The target is an HU family DNA-binding protein from uncultured *Alistipes* sp., shown here as a sequence that may be one domain of it: MKSVIENCIKPLKNDKTMTKDELATKVAQKCGLSHSDALRAIEGMMTVMSGAFSSGENIYLRGFGTFKIVLRQAKNGRDISRNQEVSIPEHHAVKFIPCSRLKERVRKSNRCQH
The starting binder is a 71-residue minibinder built from three helices: GPSDDEREPGQAYLNGFAAALLIAANDDPSDEEKEEIKKWIREDIAILSKYDAPLAKDGVDILRKVLKNMS

Structure prediction before any mutation:
Amino acid sequence: MKSVIENCIKPLKNDKTMTKDELATKVAQKCGLSHSDALRAIEGMMTVMSGAFSSGENIYLRGFGTFKIVLRQAKNGRDISRNQEVSIPEHHAVKFIPCSRLKERVRKSNRCQH
Amino acid sequence: GPSDDEREPGQAYLNGFAAALLIAANDDPSDEEKEEIKKWIREDIAILSKYDAPLAKDGVDILRKVLKNMS
């Protein structure tokens, strides 16, 4: 996929970040929940997700994407403050892989003006 | 074991709220898409209803409210 679109792909300078409280408000409005119920649902999801990740489990959310536990390879790095080489051992991390539908929605959003 | 017992209700909780979030994220779901999402939520409620844990009870209560609003 090589195209003119690459020239529109830039890091967003506007750092718009939705807070958990703002997310709860939108979920409540869309789902017909009170704000407190939406917030409890979001916090419950975070609790369950944290437990699953700690157990090494992937999380598949139908229609949204997959949170995958991956193994990062060991490598050497440089400790800039000490100007020394350090060893970064093999470790687990969480990676989010959006489903096709979500990826396409984001791509259409980024097809802004020329 | 404990992982099996924890995995089933945990996954049902996440699937139910992922379905609710799909409603919130989808600007214009078709009637067919809505009915499919309702089916997923009902399945997750049925699973969660088997467990006597606070998160499972909260999940059932909240997901039932979501279904009621979709009718």

HU proteins are small bacterial proteins that bind and bend DNA. The site considered here is mixed in character. Target helices supply a greasy surface that includes Val27, Ala41, Met45, Val48 and Met49, with Cys31 and Leu33 nearby. A strand and loop add Tyr60, Leu61, Arg62, Gly63 and Phe64. Around these lie charged groups: Lys26, Lys30, Arg40, Arg101 and Arg105 are positive, while Asp37 and Glu57 are negative. In the starting model, binder helix 1 lies along much of this surface, and helix 3 covers the region around Leu33, Asp37 and Arg40. Every structure and every binding effect described below is computed, not observed in an experiment.

The first step pairs A20L in helix 1 with N26F in the loop that follows it. Should both mutations be made, recognition of the target is predicted to improve. The binder's Ala20 only grazes the target's Cys31, whereas Leu20 rests against Val27 and Cys31. Asn26 has light contact with the target's Lys30, Arg101 and Arg105; Phe26 settles on Leu102 and Arg105. Both changes add nonpolar surface where the target offers some, a likely reason for the gain, though the pair cannot be separated. Both are carried forward.

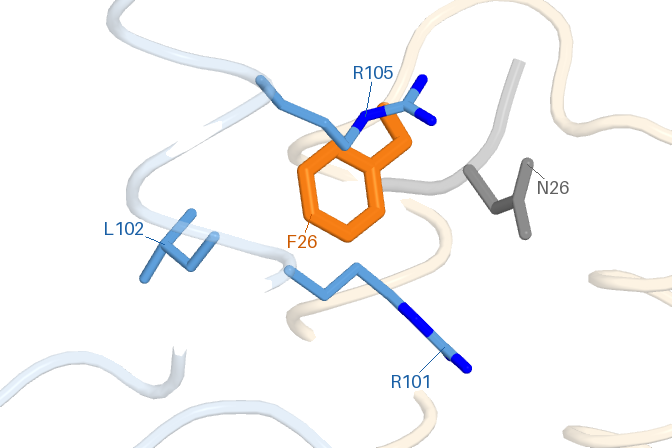
N26F, with the old side chain in gray, the new one in orange, and the target's Arg101, Leu102 and Arg105 in blue. Dashes in these pictures mark polar contacts in a single prediction; some don't hold up in repeat predictions, and the text doesn't count them.

The second step combines Y13F and A24E, both in helix 1. With the two assessed together, the binder is predicted to underperform the running best. Tyr13 reaches the backbone of the target's Ala41 with a side-chain hydrogen bond and lies on Gly44 and Met45. Phe13 keeps the packing but has no hydroxyl with which to bond. Glu24 makes only slight contact with the target's Lys30 and Arg105, and the binder's Glu33 loses its salt bridge to Arg105. The missing hydrogen bond may contribute, but the double change leaves the cause open. Neither mutation is kept.

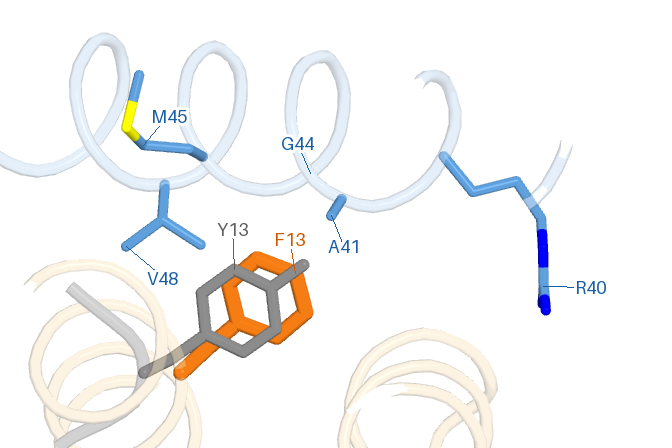
Y13F beside the target's Arg40, Ala41, Gly44, Met45 and Val48.

The third step makes G10E and A18G, again in helix 1. Following these mutations, this binder is expected to bind the target about as tightly as the running best. Glu10 gains packing on the target's Val48, which Gly10 scarcely meets. Gly18, having no side chain, gives up Ala18's contact with the target's Leu61. One small gain and one small loss may offset each other. The running best stays as it was.

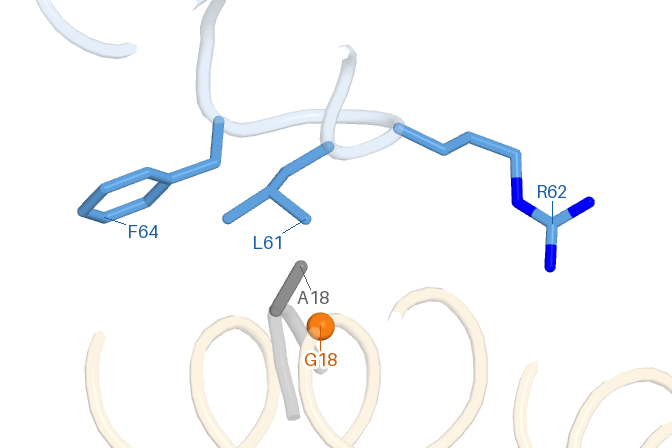
A18G near the target's Leu61, Arg62 and Phe64.

The fourth step changes two neighbors in helix 1, L21N and L22I. Should they be made, recognition of the target is predicted to deteriorate. Leu21 packs against the target's Phe64, and Leu22 against Gly63 and Phe64. Asn21 merely brushes Met45, and Ile22 retains Gly63 alone, so both contacts with Phe64 disappear. A polar amide is probably a poor substitute for leucine beside that aromatic ring, although L22I may share the blame. The mutations are dropped.

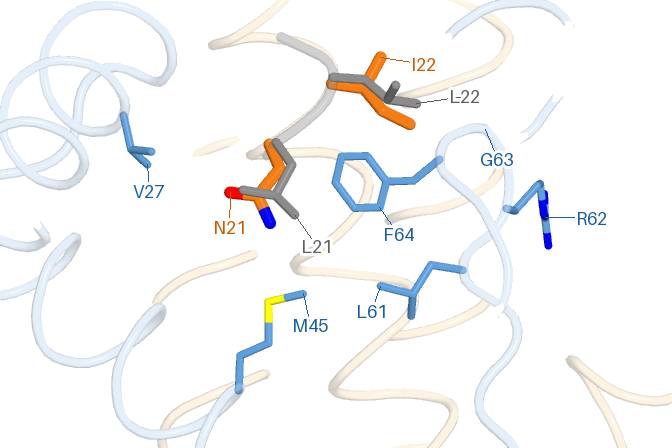
L21N and L22I near the target's Val27, Met45, Leu61, Arg62, Gly63 and Phe64.

The fifth step introduces N15L and I23W in helix 1. With both assessed, the binder is predicted to underperform the running best. Asn15 lies on the target's Arg62, while Leu15 hardly meets it. Ile23 packs on Lys30 and Cys31; Trp23 stays on Lys30, where its backbone also forms a hydrogen bond, but leaves Cys31. The larger ring may simply be too bulky to keep the cysteine contact. The salt bridge from the binder's Arg7 to the target's Glu57 is lost as well. The running best is unchanged.

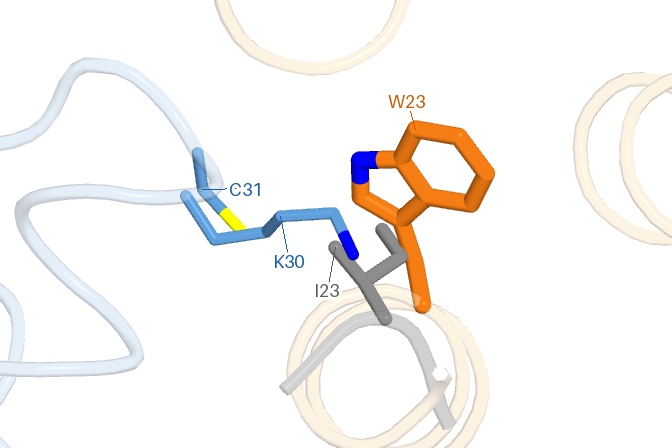
I23W beside the target's Lys30 and Cys31.

The sixth step joins P29Y, in the loop between helices 1 and 2, to N69H, near the end of helix 3. Following these mutations, this binder is expected to bind the target more tightly. Pro29 has no lasting contact, and Tyr29 adds only a light touch on the target's Arg101. Asn69 rests on Cys31 and Gly32; His69 does too, and its side chain also hydrogen-bonds to the backbone of Lys30. Elsewhere, the binder's Asp28 gains a salt bridge to Arg105. The added polar contacts may help, without showing which mutation matters more. Both enter the running best.

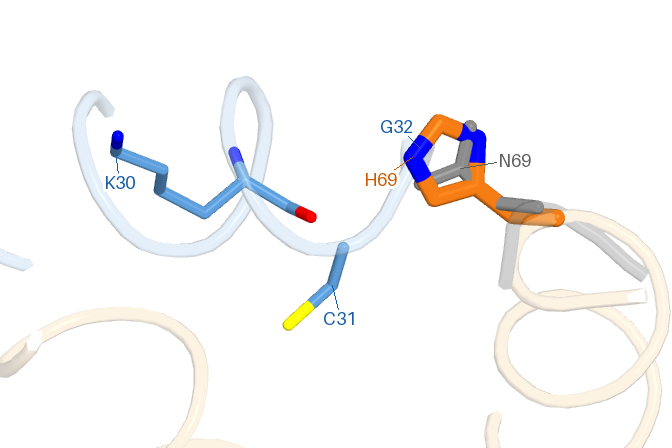
N69H near the target's Lys30, Cys31 and Gly32.

The seventh step makes R7K and I23L, both in helix 1. Should they be made, recognition of the target is predicted to improve. Lys7 preserves Arg7's salt bridge to the target's Glu57, as expected when one positive charge replaces another. Leu23 remains on Cys31 but gives up Ile23's packing on Lys30. Meanwhile, the side chain of the binder's Asn15 gains a hydrogen bond to the backbone of Arg62, and His69 loses its bond to Lys30. These mixed changes do not clearly explain the gain. Both mutations are carried forward.

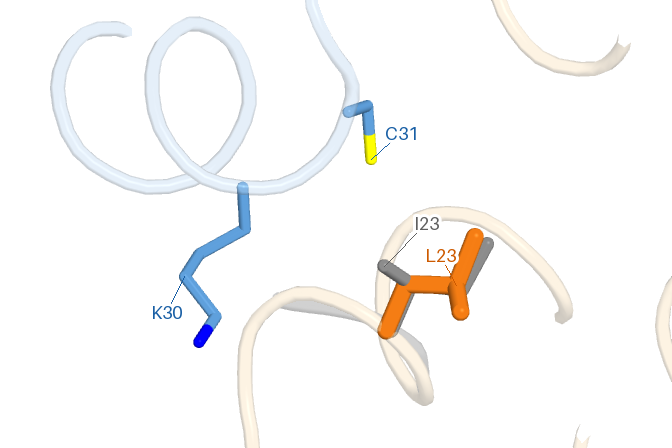
I23L beside the target's Lys30 and Cys31.

The eighth step pairs N15I in helix 1 with W40Q in helix 2. With both assessed, the binder is predicted to underperform the running best by a wide margin. Asn15 packs on the target's Arg62 and hydrogen-bonds to its backbone; Ile15 does neither. Trp40 covers Arg62 and Gly63, whereas Gln40 only skims Arg62. Losing a polar partner and a broad aromatic surface around the same arginine plausibly accounts for the drop, but the two losses arrive together. The mutations are rejected.

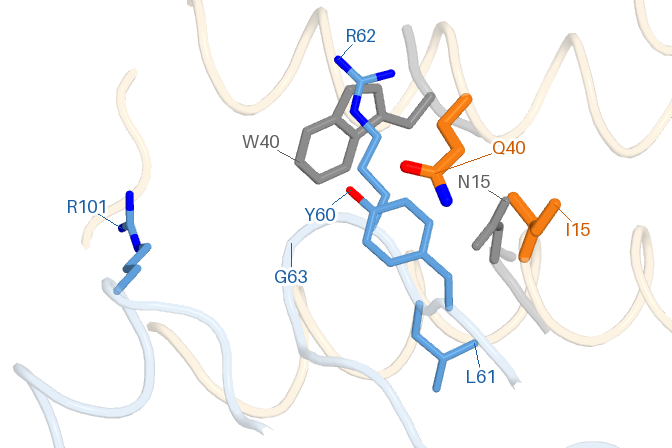
N15I and W40Q around the target's Tyr60, Leu61, Arg62, Gly63 and Arg101.

The ninth step changes A18E and L22Y in helix 1. Following these mutations, this binder is expected to bind the target much less tightly. Ala18 sits on the target's Leu61. Glu18 instead engages Arg62 through packing, a salt bridge and a hydrogen bond to its backbone. Tyr22 also turns to Arg62, leaving Gly63 and Phe64, and the binder's Asn15 loses its own contacts with Arg62. The new polar contacts may not repay the nonpolar ones given up, whichever mutation does more harm. The running best stands.

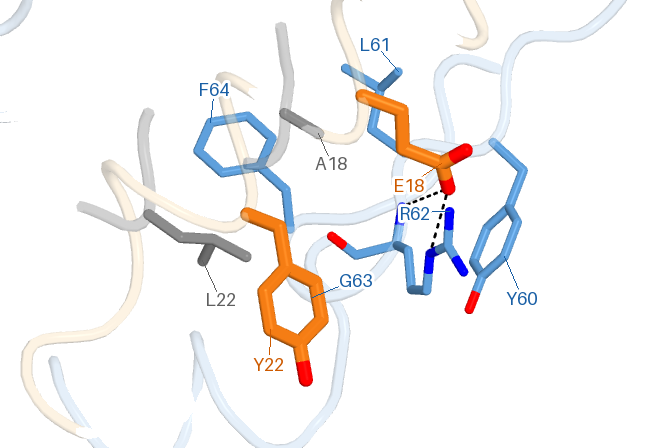
A18E and L22Y near the target's Tyr60, Leu61, Arg62, Gly63 and Phe64.

The tenth step brings in L22F and A24H, also in helix 1. Should they be made, recognition of the target is predicted to deteriorate. Leu22 packs on the target's Gly63 and Phe64; Phe22 holds Gly63 but exchanges Phe64 for Arg101. Ala24 touches Lys26, Val27 and Lys30, of which His24 keeps only Lys26. The binder's Gln11 and Asn15 also lose side-chain hydrogen bonds to the backbones of Tyr60 and Arg62. Larger rings may disturb this close-packed helix, an inference that cannot be assigned to one position. Neither mutation is retained.

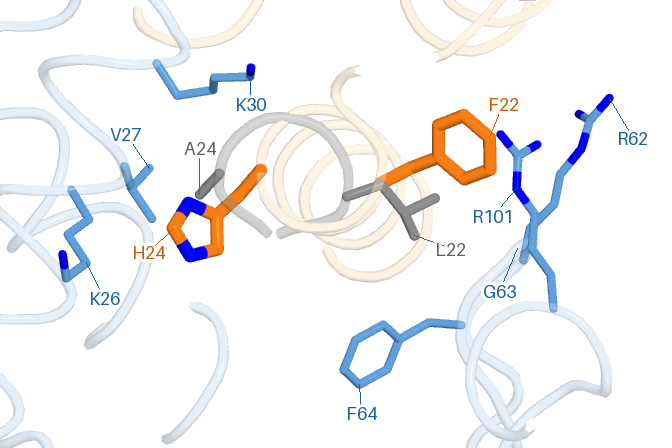
L22F and A24H near the target's Lys26, Val27, Lys30, Arg62, Gly63, Phe64 and Arg101.

The eleventh step couples A24Y in helix 1 with D28I in the following loop. With both assessed, the binder is predicted to underperform the running best. Tyr24 has no lasting contact, so Ala24's packing on the target's Lys26, Val27 and Lys30 is gone. Asp28 forms a salt bridge with Arg105; Ile28 replaces it with packing on Arg101 and Arg105 and a backbone hydrogen bond to Arg105. Removing a negative charge beside two arginines may be costly, but A24Y could matter as much. The running best is untouched.

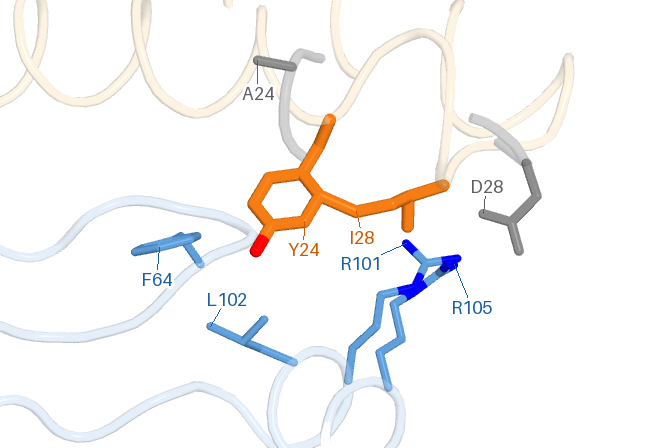
A24Y and D28I near the target's Phe64, Arg101, Leu102 and Arg105, with the old binder laid onto the new pose.

The twelfth step makes F17W in helix 1 and F26E in the loop. Following these mutations, this binder is expected to bind the target far less tightly. Trp17 keeps Phe17's packing on the target's Ala41, Ile42 and Met45, and its side chain adds a hydrogen bond to the backbone of Ala41. Glu26 gains a salt bridge with Arg105 but loses Phe26's contact with Leu102. That lost nonpolar contact may matter, yet the contacts alone do not explain so large a drop. Both mutations are discarded.

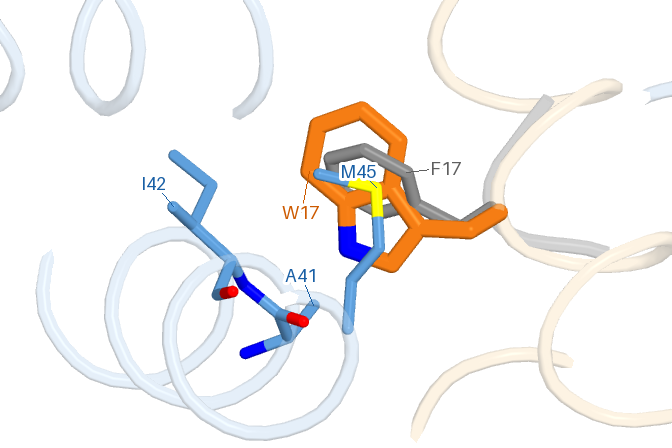
F17W against the target's Ala41, Ile42 and Met45.

The thirteenth step substitutes L20M in helix 1 and F26L in the loop. Should they be made, recognition of the target is predicted to deteriorate. Leu20 lies on the target's Val27 and Cys31; Met20 keeps Cys31 and adds Ala41, but leaves Val27. Leu26 remains on Arg105 without reaching Leu102, which Phe26 does. Both replacements are nonpolar, so the loss may reflect shape and size more than polarity. The running best keeps Leu20 and Phe26.

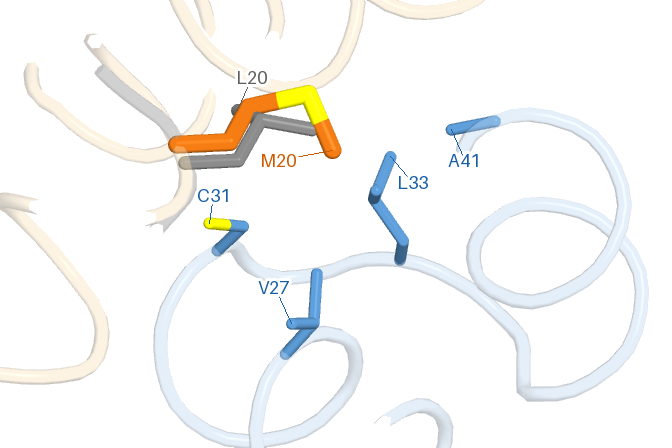
L20M near the target's Val27, Cys31, Leu33 and Ala41.

The fourteenth step combines E33L in helix 2 with K65E in helix 3. With both assessed, the binder is predicted to fall far short of the running best. Glu33 has a salt bridge with the target's Arg105; Leu33 of the binder packs on Arg101 instead. Lys65 pairs with the target's Asp37 and lies on the target's Leu33, whereas Glu65 has only faint contact with Cys31 and Leu33. Charge offers a likely reason: one mutation removes an attraction, and the other places a negative group near Asp37. Their separate costs are unknown, and neither is kept.

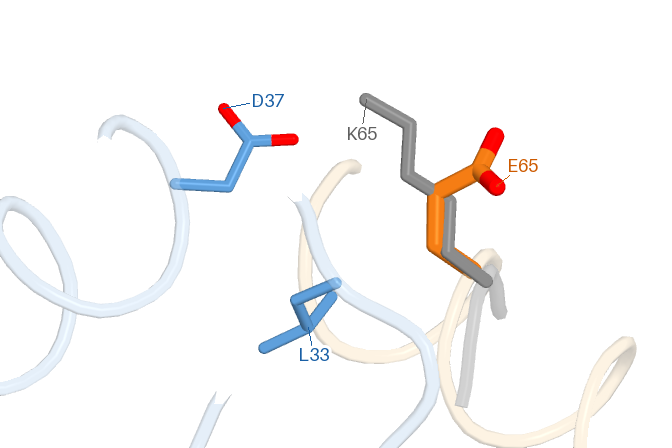
K65E beside the target's Leu33 and Asp37.

The fifteenth step makes L21R in helix 1 and V66T in helix 3. Following these mutations, this binder is expected to bind the target much less tightly. Arg21 still packs on the target's Leu23 and Phe64, as Leu21 does. Thr66 keeps Val66's contact with Cys31 but loses the one with Leu33. Both mutations bring polarity to greasy surroundings, which may explain the fall even where contacts persist. The running best is retained.

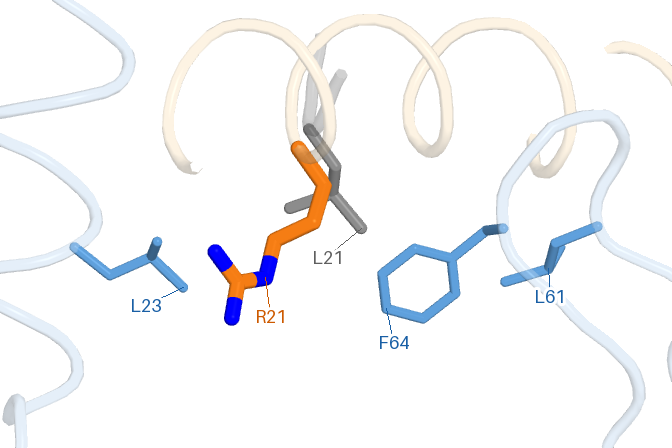
L21R near the target's Leu23, Leu61 and Phe64.

The sixteenth step pairs Y13F with A24Q in helix 1. Should they be made, recognition of the target is predicted to deteriorate. Phe13 loses Tyr13's hydrogen bond to the backbone of the target's Ala41, though it packs on Ala41, Gly44 and Met45. Gln24 stays on Lys26 and Val27 but leaves Lys30. The binder's Asn15 also loses its contacts with Arg62. The absent hydroxyl is again a possible reason, and again a change at position 24 accompanies it. The running best does not change.

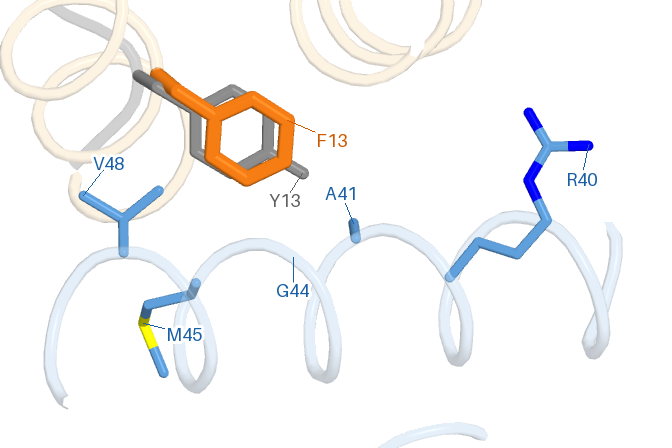
Y13F beside the target's Arg40, Ala41, Gly44, Met45 and Val48.

The seventeenth step makes G10A and F17M in helix 1. With both assessed, the binder is predicted to outperform the running best. Ala10 grazes the target's Val48 just as Gly10 does. Met17 keeps Ala41 and Met45 but not Ile42. Nearby, Tyr13 gives up its hydrogen bond to Ala41 and its packing on Met45 for contact with Val48, while Leu21 exchanges Phe64 for Met45. The contacts do not plainly account for the gain; alanine's greater preference for helices over glycine may contribute. Both mutations are carried forward.

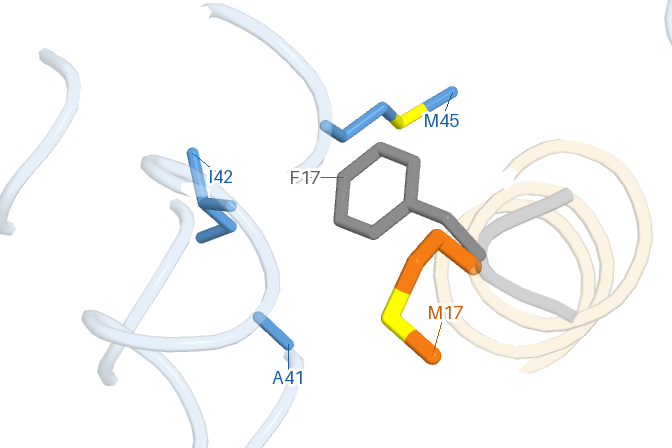
F17M against the target's Ala41, Ile42 and Met45.

The eighteenth step changes N15S in helix 1 and D44N in helix 2. Following these mutations, this binder is expected to bind the target less tightly. Asn15 packs on the target's Arg62 and exchanges hydrogen bonds with its backbone, through both its own side chain and its own backbone. Ser15 has no lasting contact. Asp44 has a salt bridge with Arg62, which the neutral Asn44 lacks. Weaker hold on this arginine is a reasonable explanation, shared between two mutations. Neither is adopted.

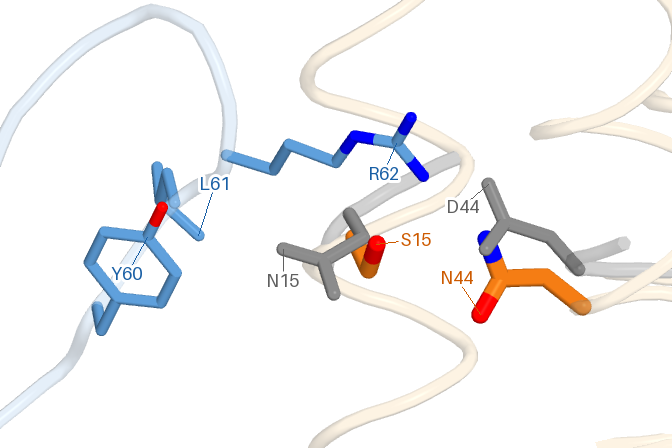
N15S and D44N near the target's Tyr60, Leu61 and Arg62.

The overall best is therefore the design carrying A20L, N26F, P29Y, N69H, R7K, I23L, G10A and F17M, predicted to bind far better than the starting binder: GPSDDEKEPAQAYLNGMAALLLLAAFDDYSDEEKEEIKKWIREDIAILSKYDAPLAKDGVDILRKVLKHMS

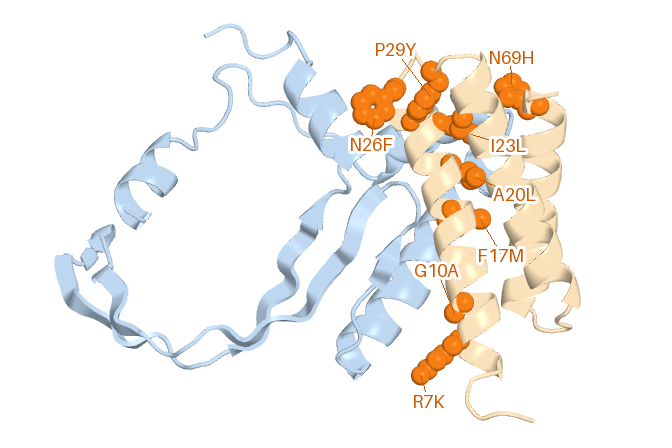
The whole final complex, with the target in pale blue, the binder in pale orange, and the side chains that differ from the start as orange spheres.

What this target wants, as far as the predictions show, is a closely fitted nonpolar helix 1 framed by well-placed charges. Along that helix, they favor leucine at positions 20, 21, 22 and 23, facing target residues such as Val27, Cys31, Met45 and Phe64. Polar or charged replacements at 21 and altered shapes at 22 all belong to less favorable pairs. At 17, methionine appears in a favored pair and tryptophan in a poor one. Position 24 is best left as alanine: glutamate, histidine, tyrosine and glutamine each accompany a predicted loss, though never alone. At 18, glycine appears tolerable, while glutamate comes with a large loss.

Phenylalanine suits position 26, where it reaches the target's Leu102; glutamate and leucine there both lose that contact. Asparagine suits position 15, beside Arg62, better than leucine, isoleucine or serine in the pairs tried. Tyrosine at 13 is favored over phenylalanine, but its hydrogen bond is not essential, since the final model lacks it.

Charge should complement the target. Acidic residues at binder positions 28, 33, 36 and 44 face Arg62, Arg101 or Arg105, and Lys65 faces Asp37. The predictions advise against neutralizing 28, 33 or 44, or reversing 65, though each such change had a partner. Trp40 over Arg62 and Gly63, Val66 on Cys31 and Leu33, and His69 near Lys30 complete the favored surface. Because mutations came in pairs, these are preferences to test one at a time, not settled rules.